# Minibinder substitutions at the active site of the phosphatase slr0328

An arginine in the phosphate-binding pocket marked the site on the target, slr0328, a putative low molecular weight protein-tyrosine-phosphatase from Synechocystis sp. All structures and binding outcomes here were computed, and none came from an assay.

Target sequence: MKLLFVCLGNICRSPAAENIMNAQIDQAGLGAKIVCDSAGTSSYHVGDSPDRRMTESLKKRGYRVQGRARQFFPEDFAEFDLILAMDGDNYRNILAQDPAGQYHHKVKMICDYTEKFGDREVPDPYYGGQAGFEHVIDLLEDACGNLLTSLGKELVN

Starting minibinder, 92 residues: SSYQRRVERLLRKIEREGKEREYLPEILDALEELAKEVENPEFRARQERLVRYFRRLYRRGRYVLAYNNIKEFMAYYRVYARYGPDKRPVRV

In silico complex, binder last:
């Protein structure tokens, strides 16, 4: 099972989701069955490390933070089993890269998996200060946990 | 700058004609020269890195993607050129 988290820049939201999911996969003992990655719909940050503010918030919670921003490519549709958009603009951009619609069934909103929060999108934390980064992490911990539980049931059966 | 005008003119040609493969080499060369005019070291380094990335896309046959990425980059460049390096128009 291969998961891809996608946001705009691949320096805040999608690296957070990837690193949170990696930790949850490891805690569940599913590292041989589930892997994940992240990408961005923009090229502007390609090659950048994750945002320093997001990195700080994640590290304070005990997460490892690694990797460099990359752009989403149409080849990702074939490589990944599930593609998880952070917001509606990300979602529409991903679908636009598959005009034939062949892979649209792989594309979901990550907030479809939230249970503790009513948010329909993961907000861009850029202008929200420290509280914005903390809210993004809280939201993704919930959504990733529920996604992983769902995937774990499928893999056991 | 003459390089900025050249990039903008060629991007408009692509928009009208849809011949990304034909015009991108000249655009990429002009972007590389334009980077030499960028005074802020951080923005210059980013532009140089992105030009290398856009050339890689071109070599892989990703012409429309390279064109769209260059259009996006020019929006950032115009903000930088008008307002300086501290203006950030982009979400993350």

Each mutant was compared with its parent, the best design up to that point. Substitutions always refer to the binder, which met the target through helices 3 and 4, the loop between them and a C-terminal tail.

## R49->K, Y76->V, V92->N

R49 in helix 3 bound target V46 and D48, and Y76 in helix 4 lay against target Y44. The terminal V92 touched target I11, C12, H45 and Y126. The predicted affinity of this mutant trailed the parent's.

K49 and V76 kept the same partners, while N92 added a backbone bond to target N10 but left H45. Binder F73 also lost target Y44. Thinner packing may have mattered, but no substitution was isolated.

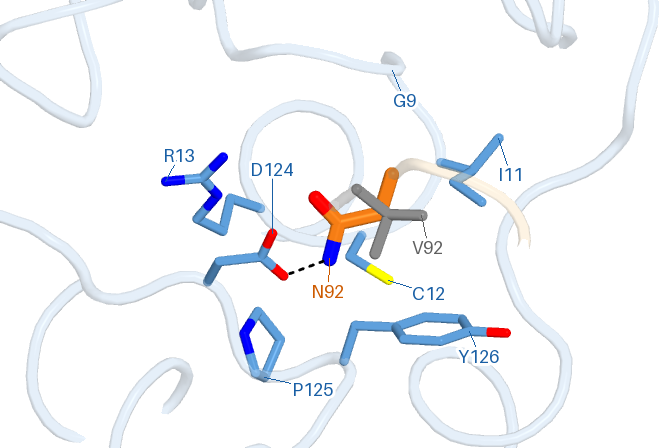
V92->N, with the old side chain gray, the new one orange and target residues, including C12, R13 and D124, blue. In every panel, a dashed line is a polar contact in that particular model; the description keeps to bonds found in a majority of the models.

## V92->K

Besides its side-chain packing, V92 hydrogen-bonded through its backbone to target G9 and D124. The lysine mutant's modelled binding was on par with the parent's.

K92 gave up those contacts for salt bridges to target D87 and D89, near the like charge of R13. The new ion pairs perhaps offset the lost pocket contacts.

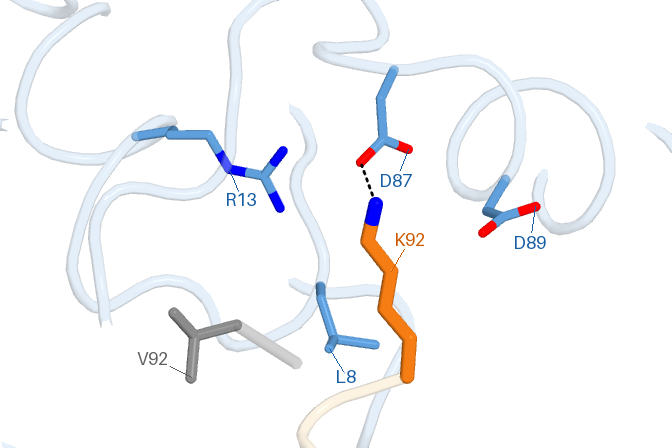
V92->K near target R13, D87 and D89, with the old binder laid onto the new pose.

## R49->K, Y76->V, R91->G

R49 paired with target D48 and Y76 touched target Y44, while R91 formed salt bridges to target D87, D89 and D124. For this mutant, the predicted association was probably disfavored relative to the parent.

K49 and V76 again held their contacts, but G91 only grazed the target, and V92 lost its bond to target G9. Losing the ion pairs was one possible cost, although the helix substitutions could also have contributed.

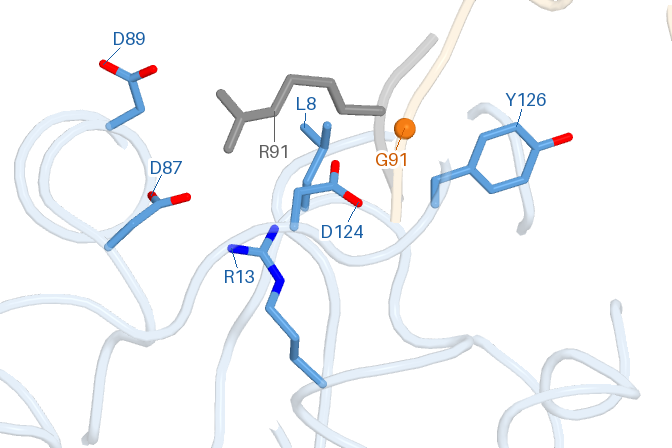
R91->G beside target R13, D87, D89 and D124.

## R88->V, R91->P, V92->F

In the tail, R88 contacted target Y126 and Y127, R91 paired with the target's aspartates, and V92 occupied the pocket. Together, the substitutions were expected to weaken the complex slightly.

V88 merely brushed target Y44, P91 settled against target L8, S42 and Y44, and F92 extended to target D51, P125 and F133. The broader packing apparently fell just short of repaying the lost polar contacts.

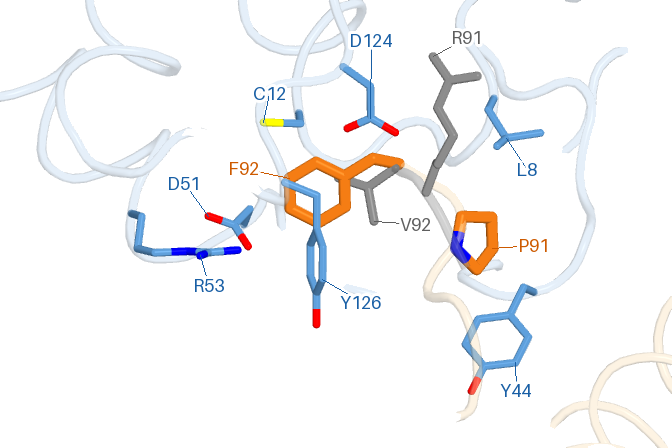
V92->F and R91->P among target L8, C12, Y44, D51 and Y126.

## V92->D

V92 presented a small nonpolar side chain to target I11 and C12. The aspartate mutant was predicted to be a worse binder.

D92 formed a salt bridge with target R13 and a hydrogen bond to its backbone, much as a phosphate might. Burying a carboxylate costs hydration, however, and this one lay near acidic target D124. Those penalties may have outweighed the gains in this parent.

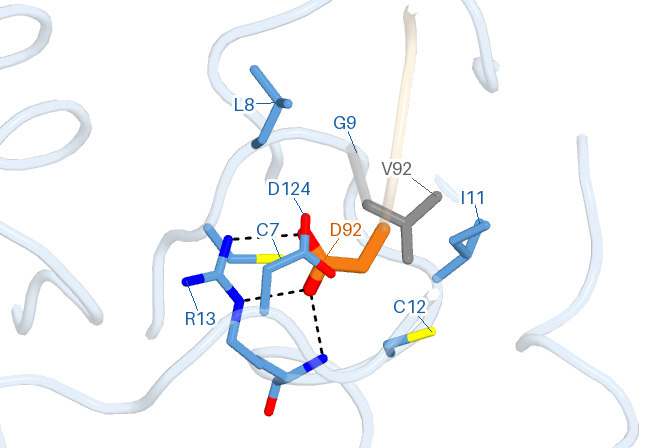
V92->D with target C7, C12, R13 and D124.

## L65->M

L65 in helix 4 rested on target Q71 and F73. Computed binding improved relative to the parent, and M65 was carried forward.

Methionine packed only against target F73, and the distant V92 lost contact with target G9, I11 and C12. A flexible thioether can suit an aromatic ring, but the contacts did not explain the gain.

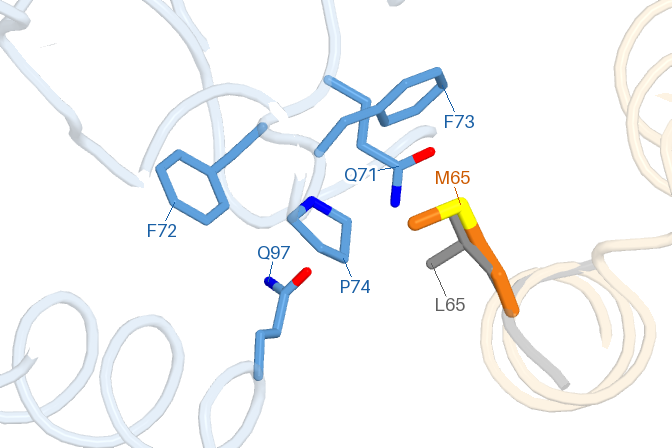
L65->M beside target Q71, F72 and F73.

## F54->Q, R62->Y, Y76->I

F54 in helix 3 scarcely reached target S43, R62 in the connecting loop paired with target E75, and Y76 lay on target Y44. The predicted affinity slightly exceeded the parent's, and all three substitutions were kept.

Q54 hydrogen-bonded to target S43, which binder E72 released. Y62 lay against target F73 and hydrogen-bonded to E75, while I76 retained target Y44. Tyrosine plausibly suited a patch both aromatic and acidic, though the credit could not be divided.

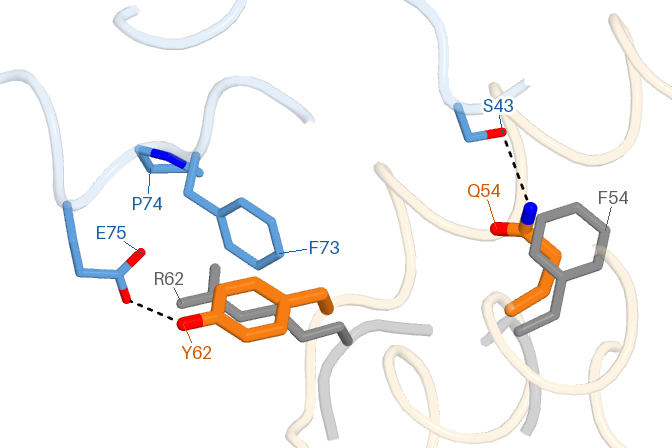
R62->Y and F54->Q with target S43, F73, P74 and E75.

## V92->D with Q54, Y62, M65 and I76

In this parent, V92 touched target I11, C12 and Y126. The mutant's binding was modelled as level with the parent's, so valine stayed.

D92 hydrogen-bonded along the target backbone from N10 to R13 and paired with the R13 side chain, still near D124. Fuller hydrogen bonding may have balanced the cost of burying the charge this time.

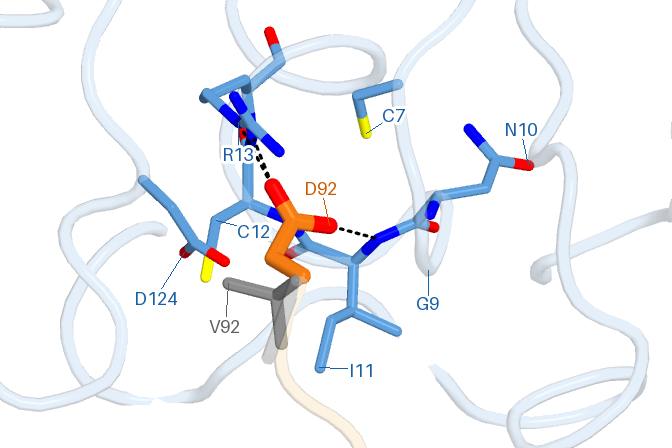
V92->D with target G9 through R13 and D124.

## R46->Y

R46 in helix 3 lay against target Y44, hydrogen-bonded to its backbone and formed a salt bridge with target D48. With tyrosine there, the predicted association was strongly disfavored relative to the parent.

Y46 kept only the hydrogen bond, and neighboring binder L50 also lost target Y44. Arginine probably fitted because its long stem could cover the ring while its charged tip reached the acid.

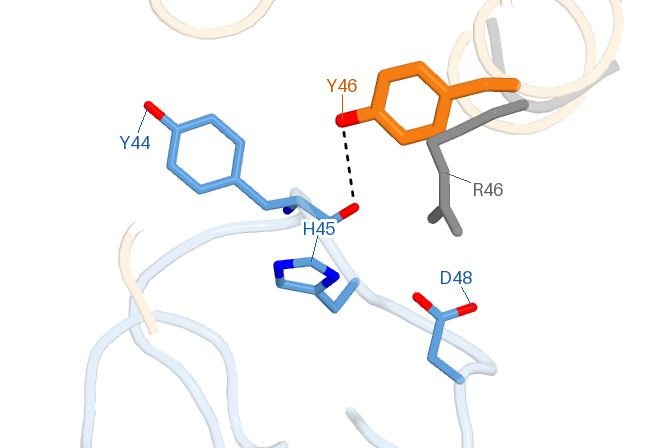
R46->Y facing target Y44, H45 and D48.

## M65->L

M65 now touched both Q71 and F73 of the target. Restoring leucine was expected to leave the complex about as stable, and the parent was retained.

L65 reached the same partners. Either hydrophobic side chain seemed adequate here, suggesting that methionine's earlier advantage depended on the surrounding sequence.

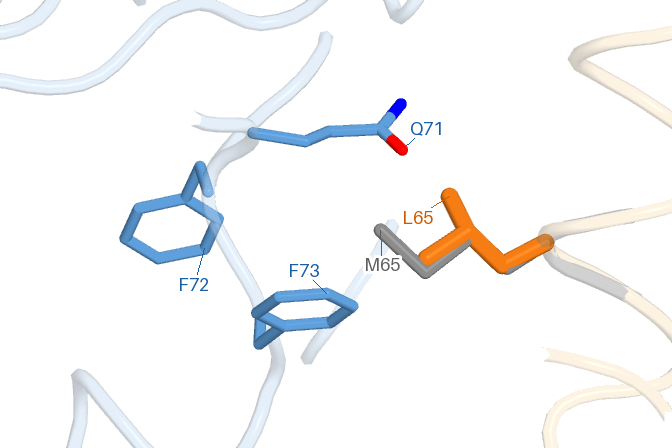
M65->L against target Q71, F72 and F73.

## R91->G

In this parent, R91 made only glancing contacts, including with target D89 and D124. Computed binding was essentially unchanged, and arginine stayed.

G91 was similarly detached. With the starting design's salt bridges at this position already absent, removing the side chain presumably cost little.

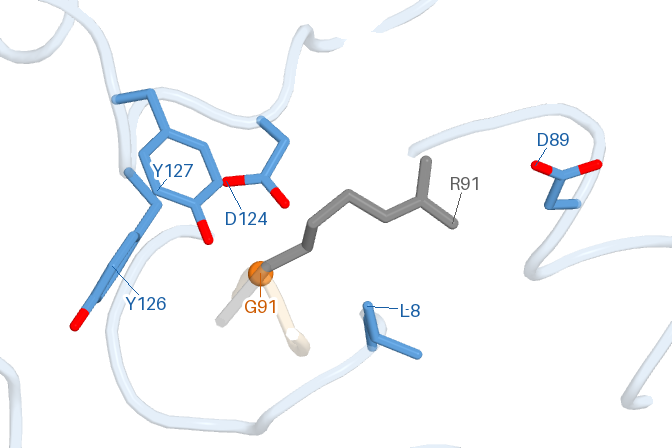
R91->G near target L8, D89, D124 and Y127.

## M65->L, R91->G, V92->D

M65 rested on target Q71 and F73, R91 was barely engaged, and V92 sat against target I11, C12 and Y126. The combination's predicted affinity fell slightly below the parent's.

L65 kept its partners, the G91 backbone bonded to target H45 and Y127, and D92 paired with target R13. Elsewhere, binder R60 gained target F73 and E75, but binder R49 lost its bridge to target D48. That loss may have contributed, though each substitution alone had been neutral in this parent.

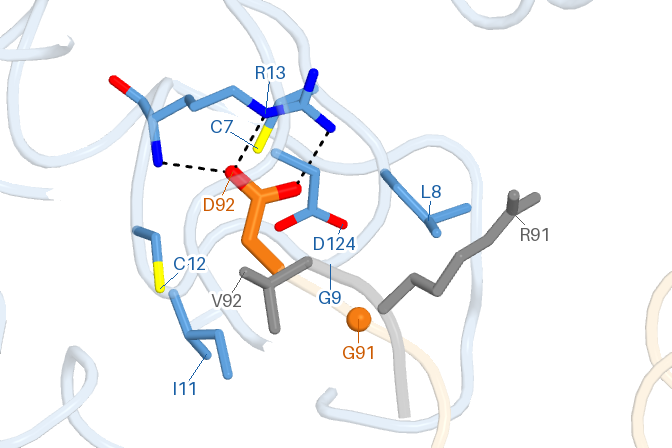
V92->D and R91->G with target L8, C12, R13 and D124.

## M65->L, R88->I, R91->G

M65 contacted target Q71 and F73, whereas R88 skimmed target Y127 and R91 lay loosely by the pocket. The modelled affinity roughly equalled the parent's, and nothing was carried forward.

L65 preserved the packing, and neither I88 nor G91 engaged firmly. Trading one marginal contact for another seemed to matter little.

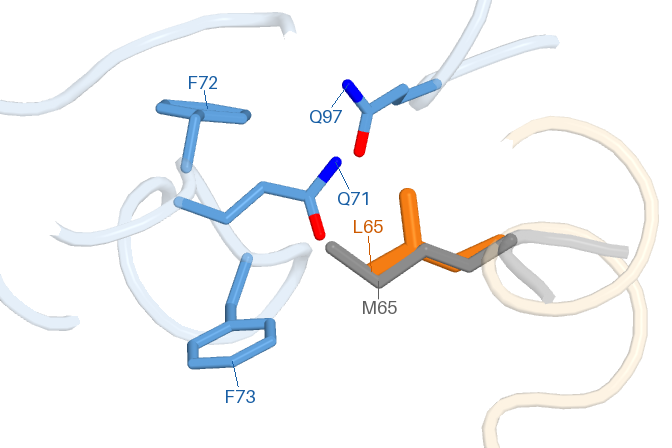
M65->L near target Q71, F73 and Q97.

## L57->V, M65->L, V92->D

L57 in helix 3 and M65 shared target F73, while V92 touched target I11, C12 and Y126. This mutant's predicted binding was slightly stronger, and it became the parent.

V57 and L65 both held target F73, and D92 paired with target R13. Binder R60 again reached target F73 and E75, this time without the loss of the R49 salt bridge. The smaller valine may have eased the fit, but it was never tested alone.

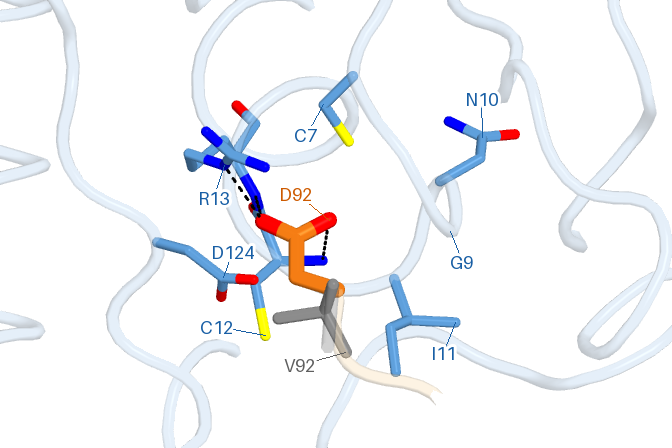
V92->D among target G9, C12, R13 and D124.

## Y62->F, E72->Q, D92->R

Y62 hydrogen-bonded to target E75, E72 in helix 4 did so to target S42, and D92 paired with target R13. For the binder carrying these substitutions, the computed association was disfavored relative to the parent.

F62 kept its packing without the hydrogen bond, and Q72 hardly met the target. R92 entered the pocket and paired with target D124, but lay close to R13. Both lost hydrogen bonds and charge repulsion were plausible causes.

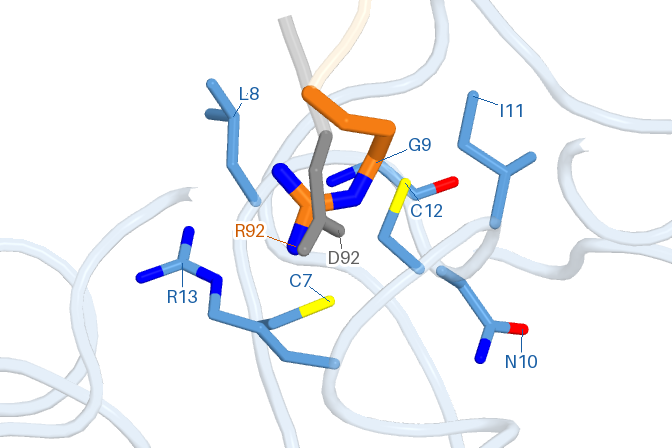
D92->R with target C7 through R13.

## L50->W

L50 in helix 3 leaned on target Y44. Tryptophan was expected to weaken the complex slightly.

W50 instead touched and hydrogen-bonded to target S43. Binder R49 lost its bridge to target D48, and binder Y53 its packing against target Q71, suggesting that the bulky ring disturbed its neighbors.

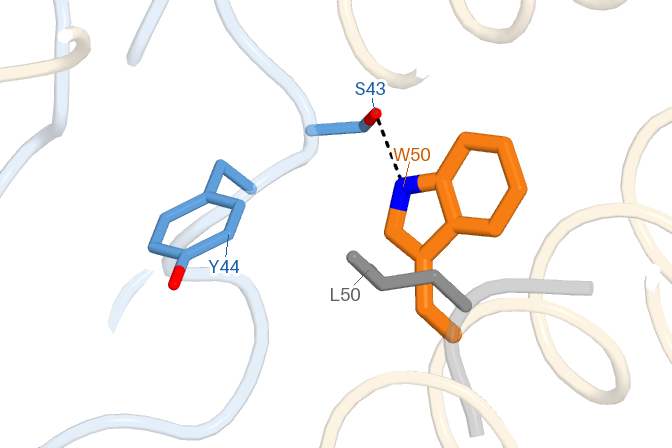
L50->W beside target S43 and Y44.

## R88->I

R88 now lay against target Y126 and Y127, with its backbone bonded to Y127. The isoleucine mutant was predicted to be a better binder and was kept.

I88 itself only brushed target Y44 and Y127. Binder V90 took over the contacts with target Y126 and Y127, and binder R91 settled on target L8. The benefit probably came from a rearranged tail and depended on context, since an earlier combination containing I88 had been neutral.

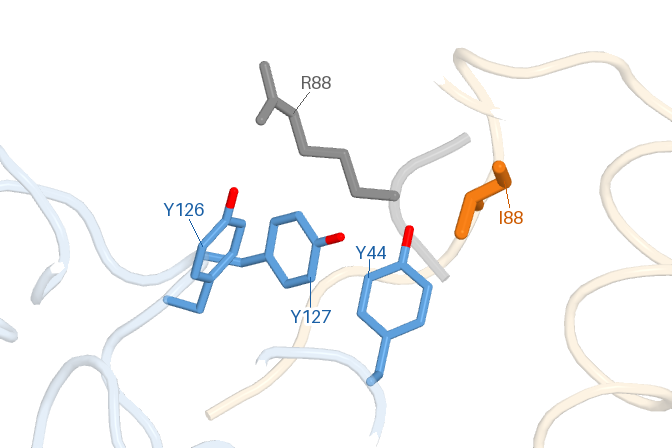
R88->I near target Y44, Y126 and Y127.

## The design carrying F54->Q, L57->V, R62->Y, Y76->I, R88->I and V92->D

The R88->I mutant was the best overall. It was predicted to bind far better than the starting design, with a confidently modelled interface.

Final sequence: SSYQRRVERLLRKIEREGKEREYLPEILDALEELAKEVENPEFRARQERLVRYQRRVYRRGYYVLAYNNIKEFMAIYRVYARYGPDKIPVRD

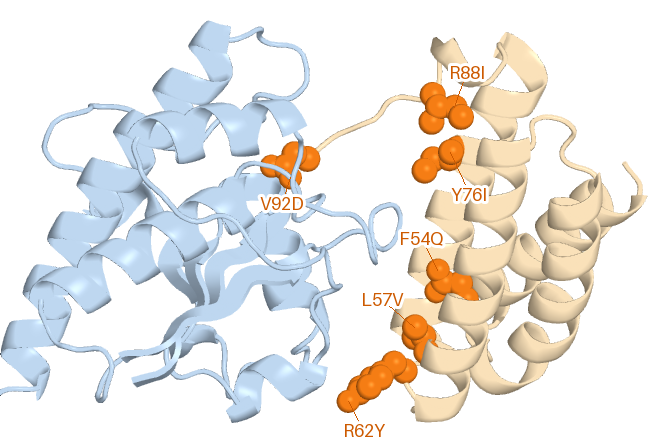
The whole final complex, with the target pale blue, the binder pale orange and side chains that differ from the start as orange spheres.

The predictions most clearly favored arginine at binder position 46, spanning target Y44 and D48. Around it, they favored a positive charge at 49 and moderate hydrophobes such as L50 and I76 against target Y44. Binder Y53, Q54, N69 and E72 supplied hydrogen bonds to the target's polar S42, S43 and Q71. Target F73 suited valine at binder position 57 and leucine or methionine at 65, with binder R60 and Y62 linking that ring to target E75.

In the tail, the models favored I88 in the final context, with V90 meeting the target's Y126 and Y127. Aspartate at 92 matched target R13 and its backbone pocket, but gave no predicted gain alone despite its many hydrogen bonds. The predictions argued most against tyrosine at 46, mildly against tryptophan at 50, and against removing the hydrogen bonds at 62 and 72 while placing arginine at 92.